The target is the Mu-like prophage protein gp16 from Enterobacterales.

Target sequence: MRRNLIRLVHTGKTRLGWDDETYRDVLARQTGKRSAGDCSDTELEKMVLYMRTQGFAPSSHGRRPRVATRASGDVGQD

Starting nanobody, numbered sequentially along the chain: QVQLQESGGGLVQPGGSLRLSCAASGLTLGILGIGWFRQAPGKEREFVAMIRFISGRTDYADSVKGRFTISRDNGKNTVYLQMDSLKPEDTAVYYCAALRPPRDPGSSGVEVDSWGQGTQVTVSS

The predicted pose of the binder on its target:
């Protein structure tokens, strides 16, 4: 379980295209920790949930809402 | 809701100084820092400077390096832009912006989540 959550966090970083600095900042903001290895299971789950809200979609087939492409720098966050 | 309020704009002579403030409230855990951008009449909004909250690292546009300094009130959500050696070319509306992780692969390090209303800086003799 825990090892899979750490791998999922690292997969999310790669898929979202975050550089190391941005990843580390997000992890610190979401969990208070500097590495995934220092996070509790709850903290890792929180991090994965956050990454999902940022576009790290689950690996599954299903209906997806239409998503408009947006220009960088003008994207609202909701 | 993130709210950003700029202050400190005004009229100044070339070679003068101004200090802009950005008071931020409602910052979510997704916000990684504050940046300053500016927009001159007839031009696109351009990056000026940014500061990251966790590391304190700053970045500047080449056009302002050595003249402008971004800083943060220790532990607070107020960010300053000290602007020295001002030139007529610095005339613009200055906006603070909350910065978030990018959503698209291939974007550089951060992107803008939300903008302040802007403050006018005019550098004129």
């Amino acid at each position: 379980m825990r090892r899979n959550l750490i791998r999922l966090v690292h997969t999310g970083k790669t898929r979202l295209g975050w550089d190391d600095e941005t990843y580390r900042d997000v992890l610190a903001r979401q969990t208070g920790k500097r590495s995934a290895g220092d996070c509790s299971d709850t903290e890792l789950e929180k991090m994965v949930l956050y990454m999902r809200t940022q576009g790290f979609a689950p690996s599954s087939h299903g209906r997806r809402p239409r998503v408009a492409t947006r220009a960088s720098g003008d994207v609202g966050q909701d | 809701q993130v709210q950003l309020q700029e202050s400190g704009g005004g009229l100044v002579q070339p070679g003068g100084s101004l200090r802009l403030s950005c008071a931020a409230s409602g910052l979510t855990l997704g916000i990684l820092g504050i940046g300053w951008f500016r927009q001159a009449p007839g031009k696109e909004r351009e990056f000026v400077a940014m500061i990251r909250f966790i590391s304190g690292r700053t970045d500047y546009a080449d056009s302002v390096k050595g003249r402008f300094t971004i800083s943060r009130d220790n532990g607070k959500n107020t960010v300053y832009l000290q602007m020295d050696s001002l030139k007529p070319e610095d005339t613009a509306v200055y906006y603070c912006a909350a910065l978030r992780p990018p959503r698209d692969p291939g974007s550089s390090g951060v992107e803008v989540d939300s903008w302040g209303q802007g403050t006018q800086v005019t550098v004129s003799s």

All structures and binding outcomes here are computed predictions, not measurements.

## Candidate 1

Q: How do lysine in place of the binder's Thr28 and leucine in place of Arg103 affect predicted binding?

A: Predicted binding decreases, so the starting nanobody remains the parent sequence. Lys28 keeps the backbone hydrogen bond to target Arg29, and Leu103, like the arginine, only grazes target Gln54. The binder shifts, but these contacts do not explain the loss.

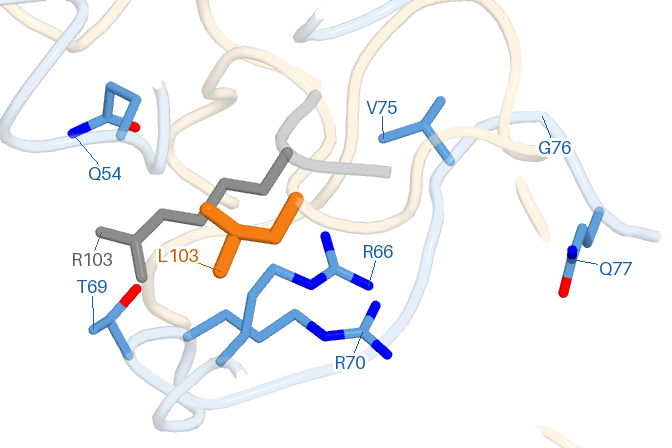
Leucine (orange) in place of Arg103 (gray), with target residues including Gln54 in blue. Only one of the repeated predictions is pictured each time, with dashes for its possible hydrogen bonds; some don't hold up in repeat predictions, and the text doesn't count them.

## Candidate 2

Q: Is it true that serine in place of Gly30 and tyrosine in place of Arg100 leave predicted binding unaffected?

A: No, it is predicted to drop sharply. Gly30 only brushes target Gln30 and Tyr50, as Arg100 does target Gln54, yet the variant has no reliable placement. Altered loop shape is one possible cause.

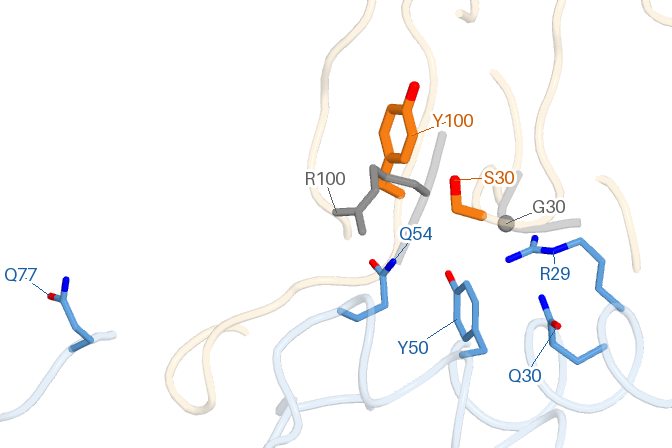
Serine in place of Gly30 and tyrosine in place of Arg100, with target Gln30, Tyr50 and Gln54.

## Candidate 3

Q: Can I order proline in place of Leu32 and serine in place of Asp113 without expecting to lose binding?

A: No, predicted binding falls steeply, and no dependable complex emerges. Leu32 rests against target Asp25 and Val26, while Asp113 has no lasting contact. Proline may spoil that packing and distort CDR1, the first binding loop.

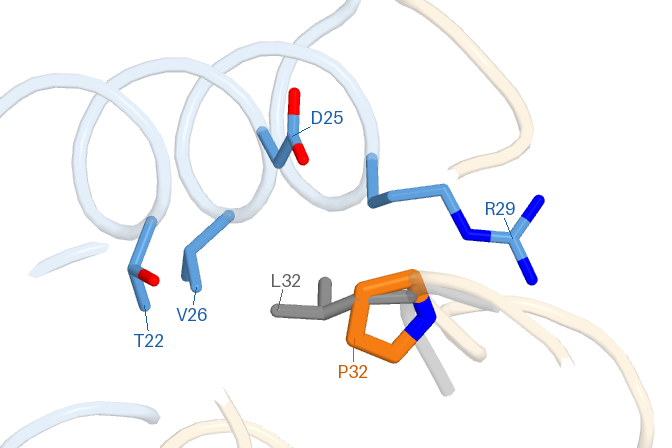
Proline in place of Leu32, overlaid on the parent pose, with target Asp25 and Val26.

## Candidate 4

Q: Would you expect valine in place of Ile54 and asparagine in place of Asp104 to loosen the binder's hold?

A: No, the modelled hold tightens, and this becomes the parent sequence. The smaller valine still meets target Asp25, Ala28 and Arg29. Asn104 forms a backbone-to-backbone hydrogen bond with target Leu16, which aspartate hardly reaches. That bond may outweigh the one lost between binder Leu29 and target Gln30 as the binder moves.

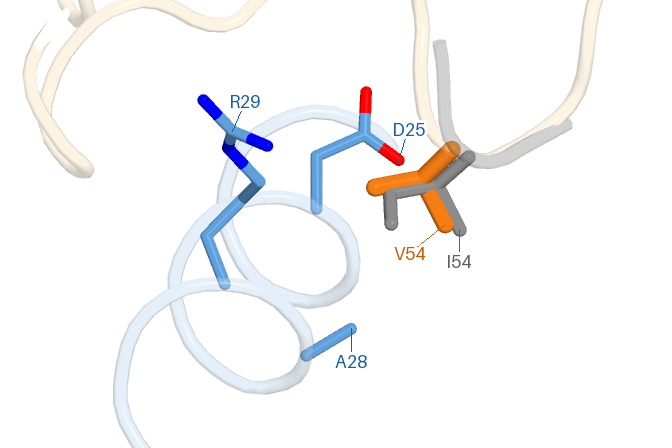
Valine in place of Ile54, with target Asp25, Ala28 and Arg29.

## Candidate 5

Q: Do aspartate in place of Leu32 and serine in place of Arg52 make a stronger or weaker predicted binder?

A: Much weaker, the prediction suggests, with no convincing bound arrangement. Arg52 forms salt bridges with target Glu21 and Asp25 and a hydrogen bond to Thr22. Serine cannot supply those bridges, and Asp32 would bring negative charge beside target Asp25.

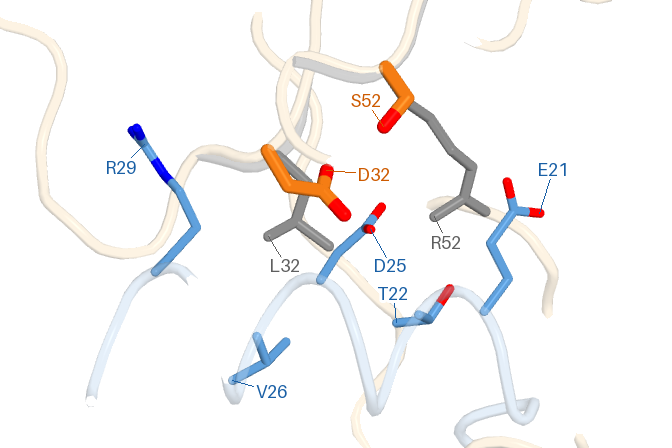
Aspartate in place of Leu32 and serine in place of Arg52, overlaid on the parent pose, with target Glu21, Thr22 and Asp25.

## Candidate 6

Q: Any predicted penalty from proline in place of Arg103 and glycine in place of Pro105?

A: Yes, a large one is predicted. In the parent sequence, Arg103 now packs against and hydrogen-bonds to target Gln54, which proline only skims. Gly105 trades packing on target Arg15 for a backbone bond with Leu16. Binder Arg52 also loses its hydrogen bond to target Thr22, so the losses apparently dominate.

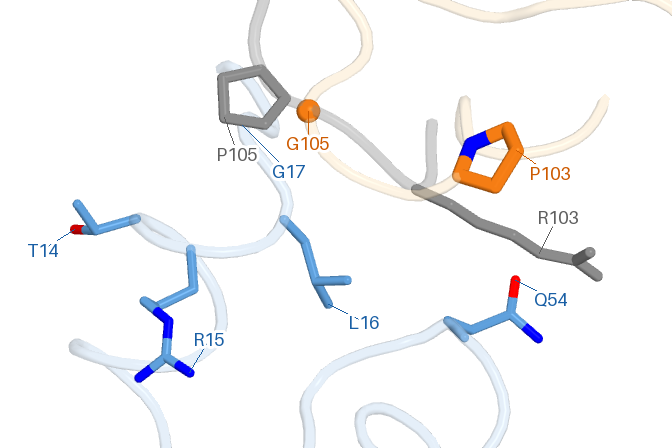
Proline in place of Arg103 and glycine in place of Pro105, with target Arg15, Leu16 and Gln54.

## Candidate 7

Q: What is the predicted impact of leucine in place of Arg52 and alanine in place of Pro102?

A: Computed binding strength decreases greatly, and the binder's placement becomes uncertain. Leucine cannot pair with target Glu21 and Asp25, while alanine lacks the ring that Pro102 lays against target Trp18. Either loss could matter.

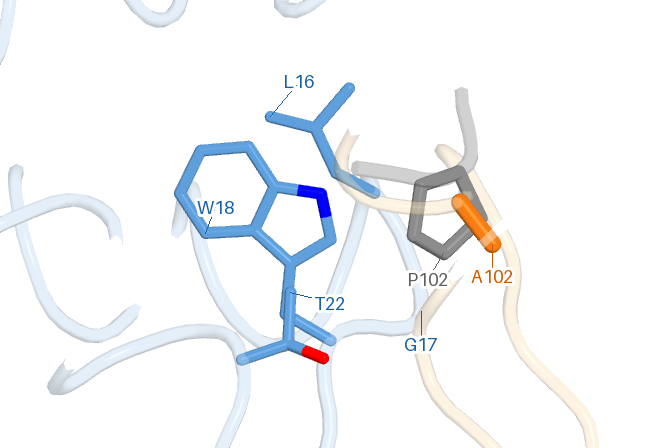
Alanine in place of Pro102, overlaid on the parent pose, with target Gly17 and Trp18.

## Candidate 8

Q: Is predicted binding unaffected by glycine in place of Pro105 and threonine in place of Gly109?

A: No, it is predicted to drop. Gly105 again exchanges packing on target Arg15 for a backbone bond with Leu16, and Thr109 keeps the backbone bond to target Thr22. The hydrogen bond to target Gln54 passes from binder Arg103 to Arg100. Both Gly105 candidates fare worse, hinting that proline's packing or rigidity helps.

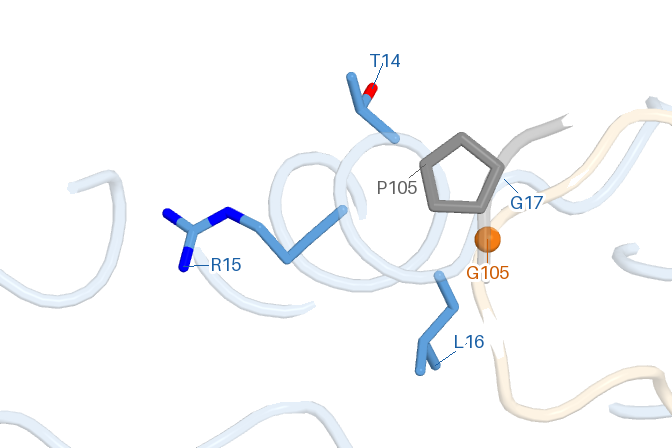
Glycine in place of Pro105, with target Arg15 and Leu16.

## Candidate 9

Q: Can I use arginine in place of Leu29 and isoleucine in place of Pro102 with no expected loss?

A: No, binding is expected to drop heavily. The new arginine gains packing on target Arg29 and Gln30 and a backbone bond to the latter, but sits near the target's positive Lys46. Ile102 keeps the backbone bond to target Trp18 but loses the packing. Repulsion and poorer fit may both contribute.

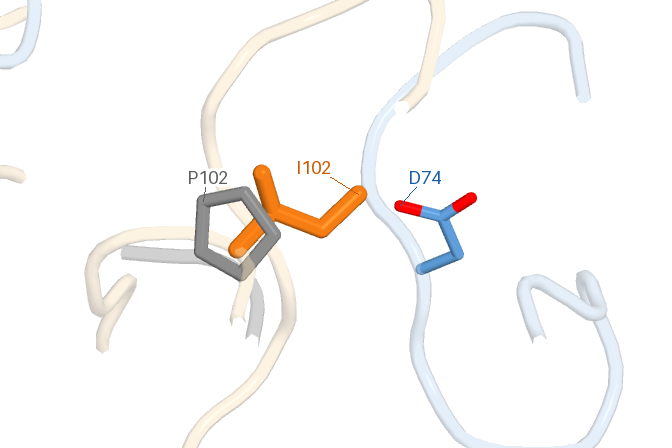
Isoleucine in place of Pro102, with the parent overlaid on the new pose and target Asp74 drawn.

## Candidate 10

Q: Would you expect arginine in place of Leu32 and threonine in place of Arg52 to loosen the hold?

A: Yes, the modelled hold loosens greatly, leaving no trustworthy pose. Threonine cannot form salt bridges with target Glu21 and Asp25, and an arginine at position 32, where leucine meets target Asp25 and Val26, apparently does not compensate.

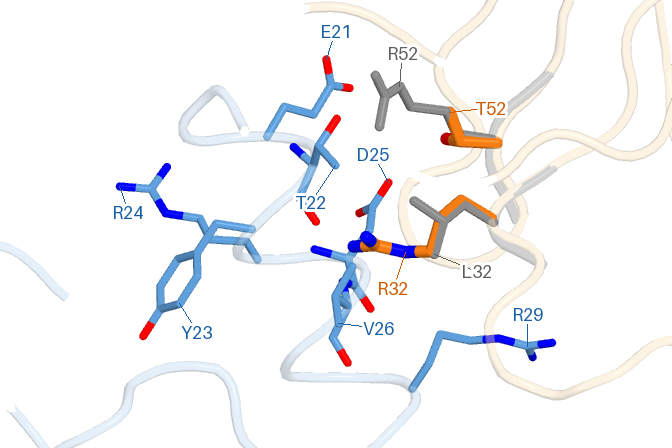
Arginine in place of Leu32 and threonine in place of Arg52, overlaid on the parent pose, with target Glu21, Asp25 and Val26.

## Candidate 11

Q: Is the variant with glutamate in place of Asn104 and aspartate in place of Gly109 predicted to be stronger or weaker?

A: Weaker, by the prediction. The backbone bonds to target Leu16 and Thr22 survive, but Asp109 lies close to target Asp19, making repulsion a plausible cause.

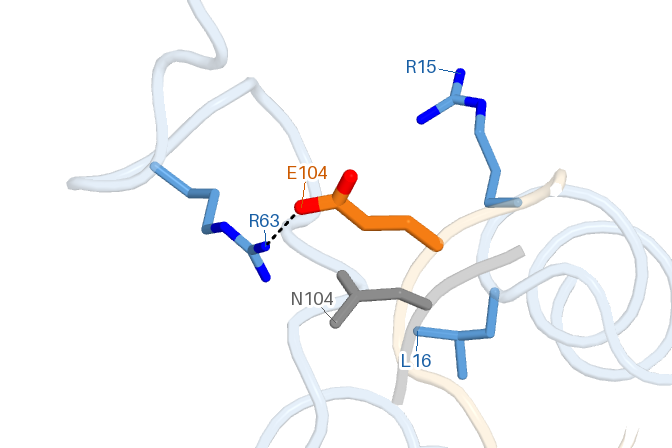
Glutamate in place of Asn104, with target Arg15, Leu16 and Arg63.

## Candidate 12

Q: Any predicted penalty from tryptophan in place of Leu29 and aspartate in place of Gly30?

A: None; the prediction is a bonus, and this becomes the parent sequence. Both old residues make only glancing contact. Trp29 spreads over target Val26, Arg29, Gln30 and Tyr50 and makes a backbone bond to Arg29, while Asp30 packs against and hydrogen-bonds to target Tyr50. The broad ring and new polar contact probably offset what goes as the binder resettles, including Thr28's bond to target Arg29 and Val54's packing on target Ala28. Binder Arg100 takes over Arg103's bond to target Gln54.

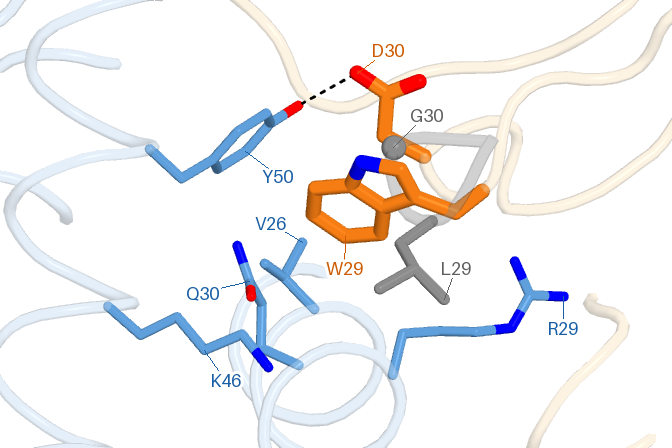
Tryptophan in place of Leu29 and aspartate in place of Gly30, with target Val26, Arg29, Gln30 and Tyr50.

## Candidate 13

Q: How do threonine in place of Leu32 and tyrosine in place of Val54 affect predicted binding?

A: Predicted binding decreases sharply. Thr32 keeps target Asp25 but loses leucine's contacts with Thr22 and Val26, and Tyr54 trades target Arg29 for Ala28. The binder moves, breaking Arg52's salt bridge to target Glu21 and Asn104's bond to target Leu16. A shorter side chain and a bulkier one may together unseat it.

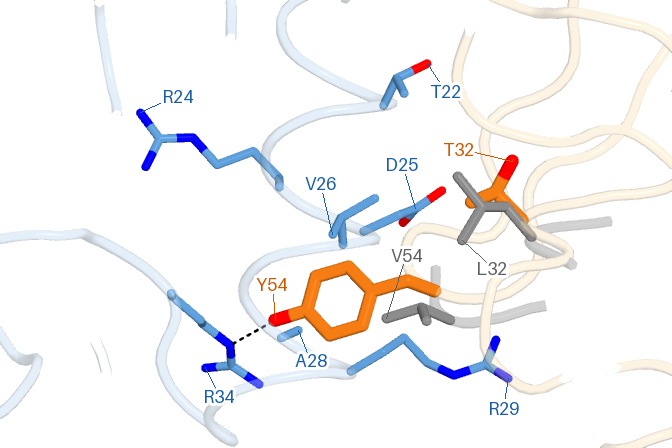
Threonine in place of Leu32 and tyrosine in place of Val54, with target Asp25, Val26, Ala28 and Arg29.

## Candidate 14

Q: Is it true that lysine in place of Val54 and phenylalanine in place of Pro102 leave predicted binding unaffected?

A: No, computed binding plunges, with no credible docking. Compact Val54 fits against target Asp25 and Arg29, as Pro102 does against target Trp18. Larger side chains may crowd these sites, and lysine could repel target Arg29.

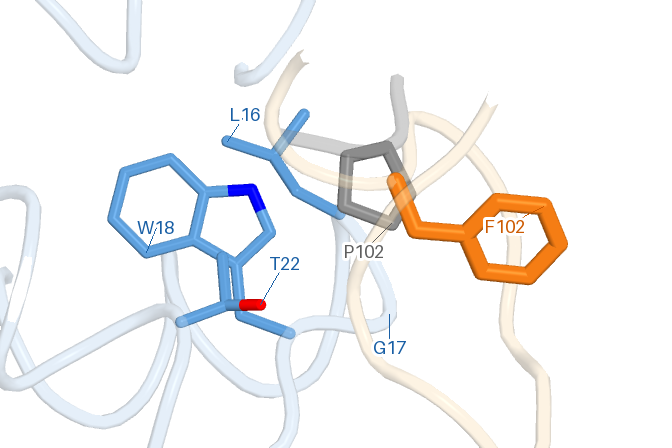
Phenylalanine in place of Pro102, overlaid on the parent pose, with target Trp18 and Thr22.

## Candidate 15

Q: Can I order glutamine in place of Asn104 and glutamate in place of Ser108 without expecting to lose binding?

A: Yes, predicted binding holds about steady, though neither substitution is carried forward. Gln104 preserves the bond to target Leu16, which uses only backbone atoms, and position 108 still scarcely meets target Gly17.

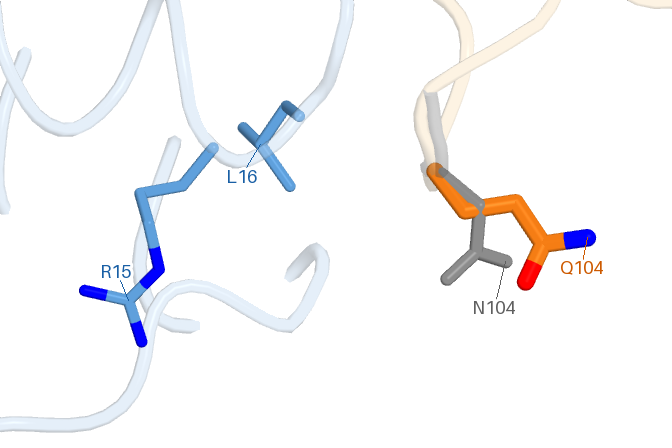
Glutamine in place of Asn104, with target Arg15 and Leu16.

## Candidate 16

Q: Would you expect proline in place of Trp29 and arginine in place of Pro101 to loosen the hold?

A: Yes, the predicted hold is far looser, and the binding mode is unresolved. Proline cannot cover tryptophan's broad patch, and a long, charged arginine probably fits poorly where Pro101 nestles against target Trp18, Thr22 and Val26.

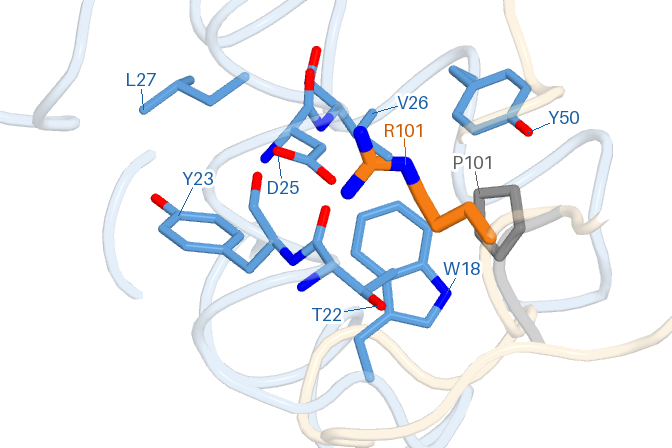
Arginine in place of Pro101, overlaid on the parent pose, with target Trp18, Thr22 and Val26.

## Candidate 17

Q: Do threonine in place of Trp29 and lysine in place of Arg103 make a stronger or weaker predicted binder?

A: Far weaker, as modelled. Thr29 offers a hydrogen bond to target Gln30 instead of tryptophan's extensive packing, while Lys103 still lies against target Gln54. The binder shifts, losing Pro101's contact with target Thr22 and Asn104's bond to target Leu16. The missing ring may be responsible, though it is not tested alone.

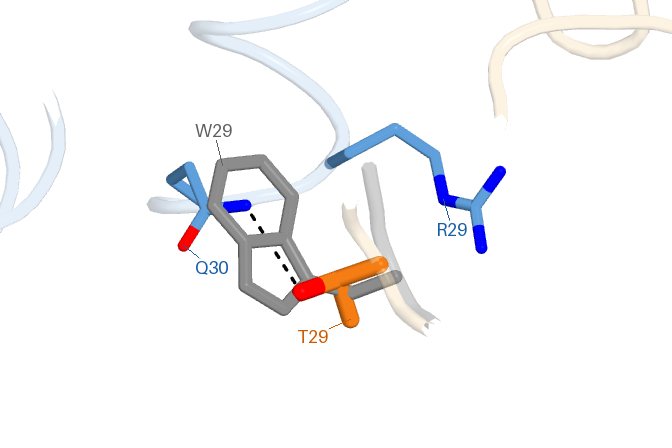
Threonine in place of Trp29, with the parent overlaid on the new pose and target Arg29 and Gln30 drawn.

## What the predictions favor

Candidate 12 is the best overall and is predicted to bind far better than the start, with a confidently modelled interface. It carries the new residues Trp29, Asp30, Val54 and Asn104.

Final sequence: QVQLQESGGGLVQPGGSLRLSCAASGLTWDILGIGWFRQAPGKEREFVAMIRFVSGRTDYADSVKGRFTISRDNGKNTVYLQMDSLKPEDTAVYYCAALRPPRNPGSSGVEVDSWGQGTQVTVSS

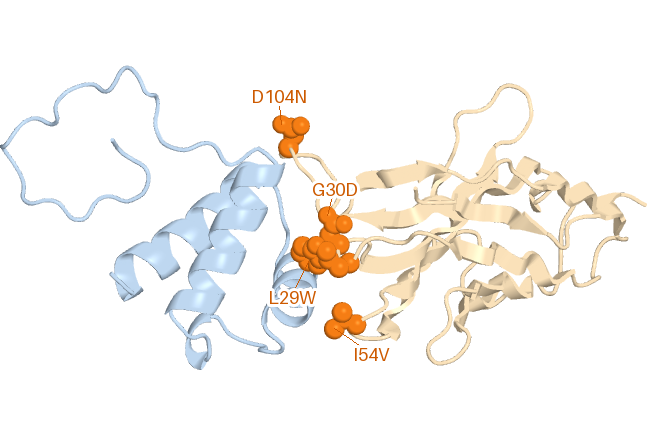
The final complex, with the target pale blue, the binder pale orange and the substituted side chains as orange spheres.

Because the substitutions come in pairs, preferences at single positions are inferences. In CDR1, the predictions favor a broad aromatic at 29 against the target's helical surface, a hydrogen-bond partner for target Tyr50 at 30, and leucine at 32. In CDR2, they favor a compact hydrophobic residue at 54 and arginine at 52 facing target Glu21 and Asp25, supported by the binder's unvaried Arg57. In CDR3, they favor prolines at 101 and 102 against target Trp18, proline at 105 against target Arg15, and a neutral amide at 104, whose backbone bonds to target Leu16.

The predictions disfavor pairs that remove Arg52 or these prolines, shrink Trp29, replace Leu32 with proline or a polar residue, put a bulky residue at 54, or bring like charges near target Asp19 or Lys46.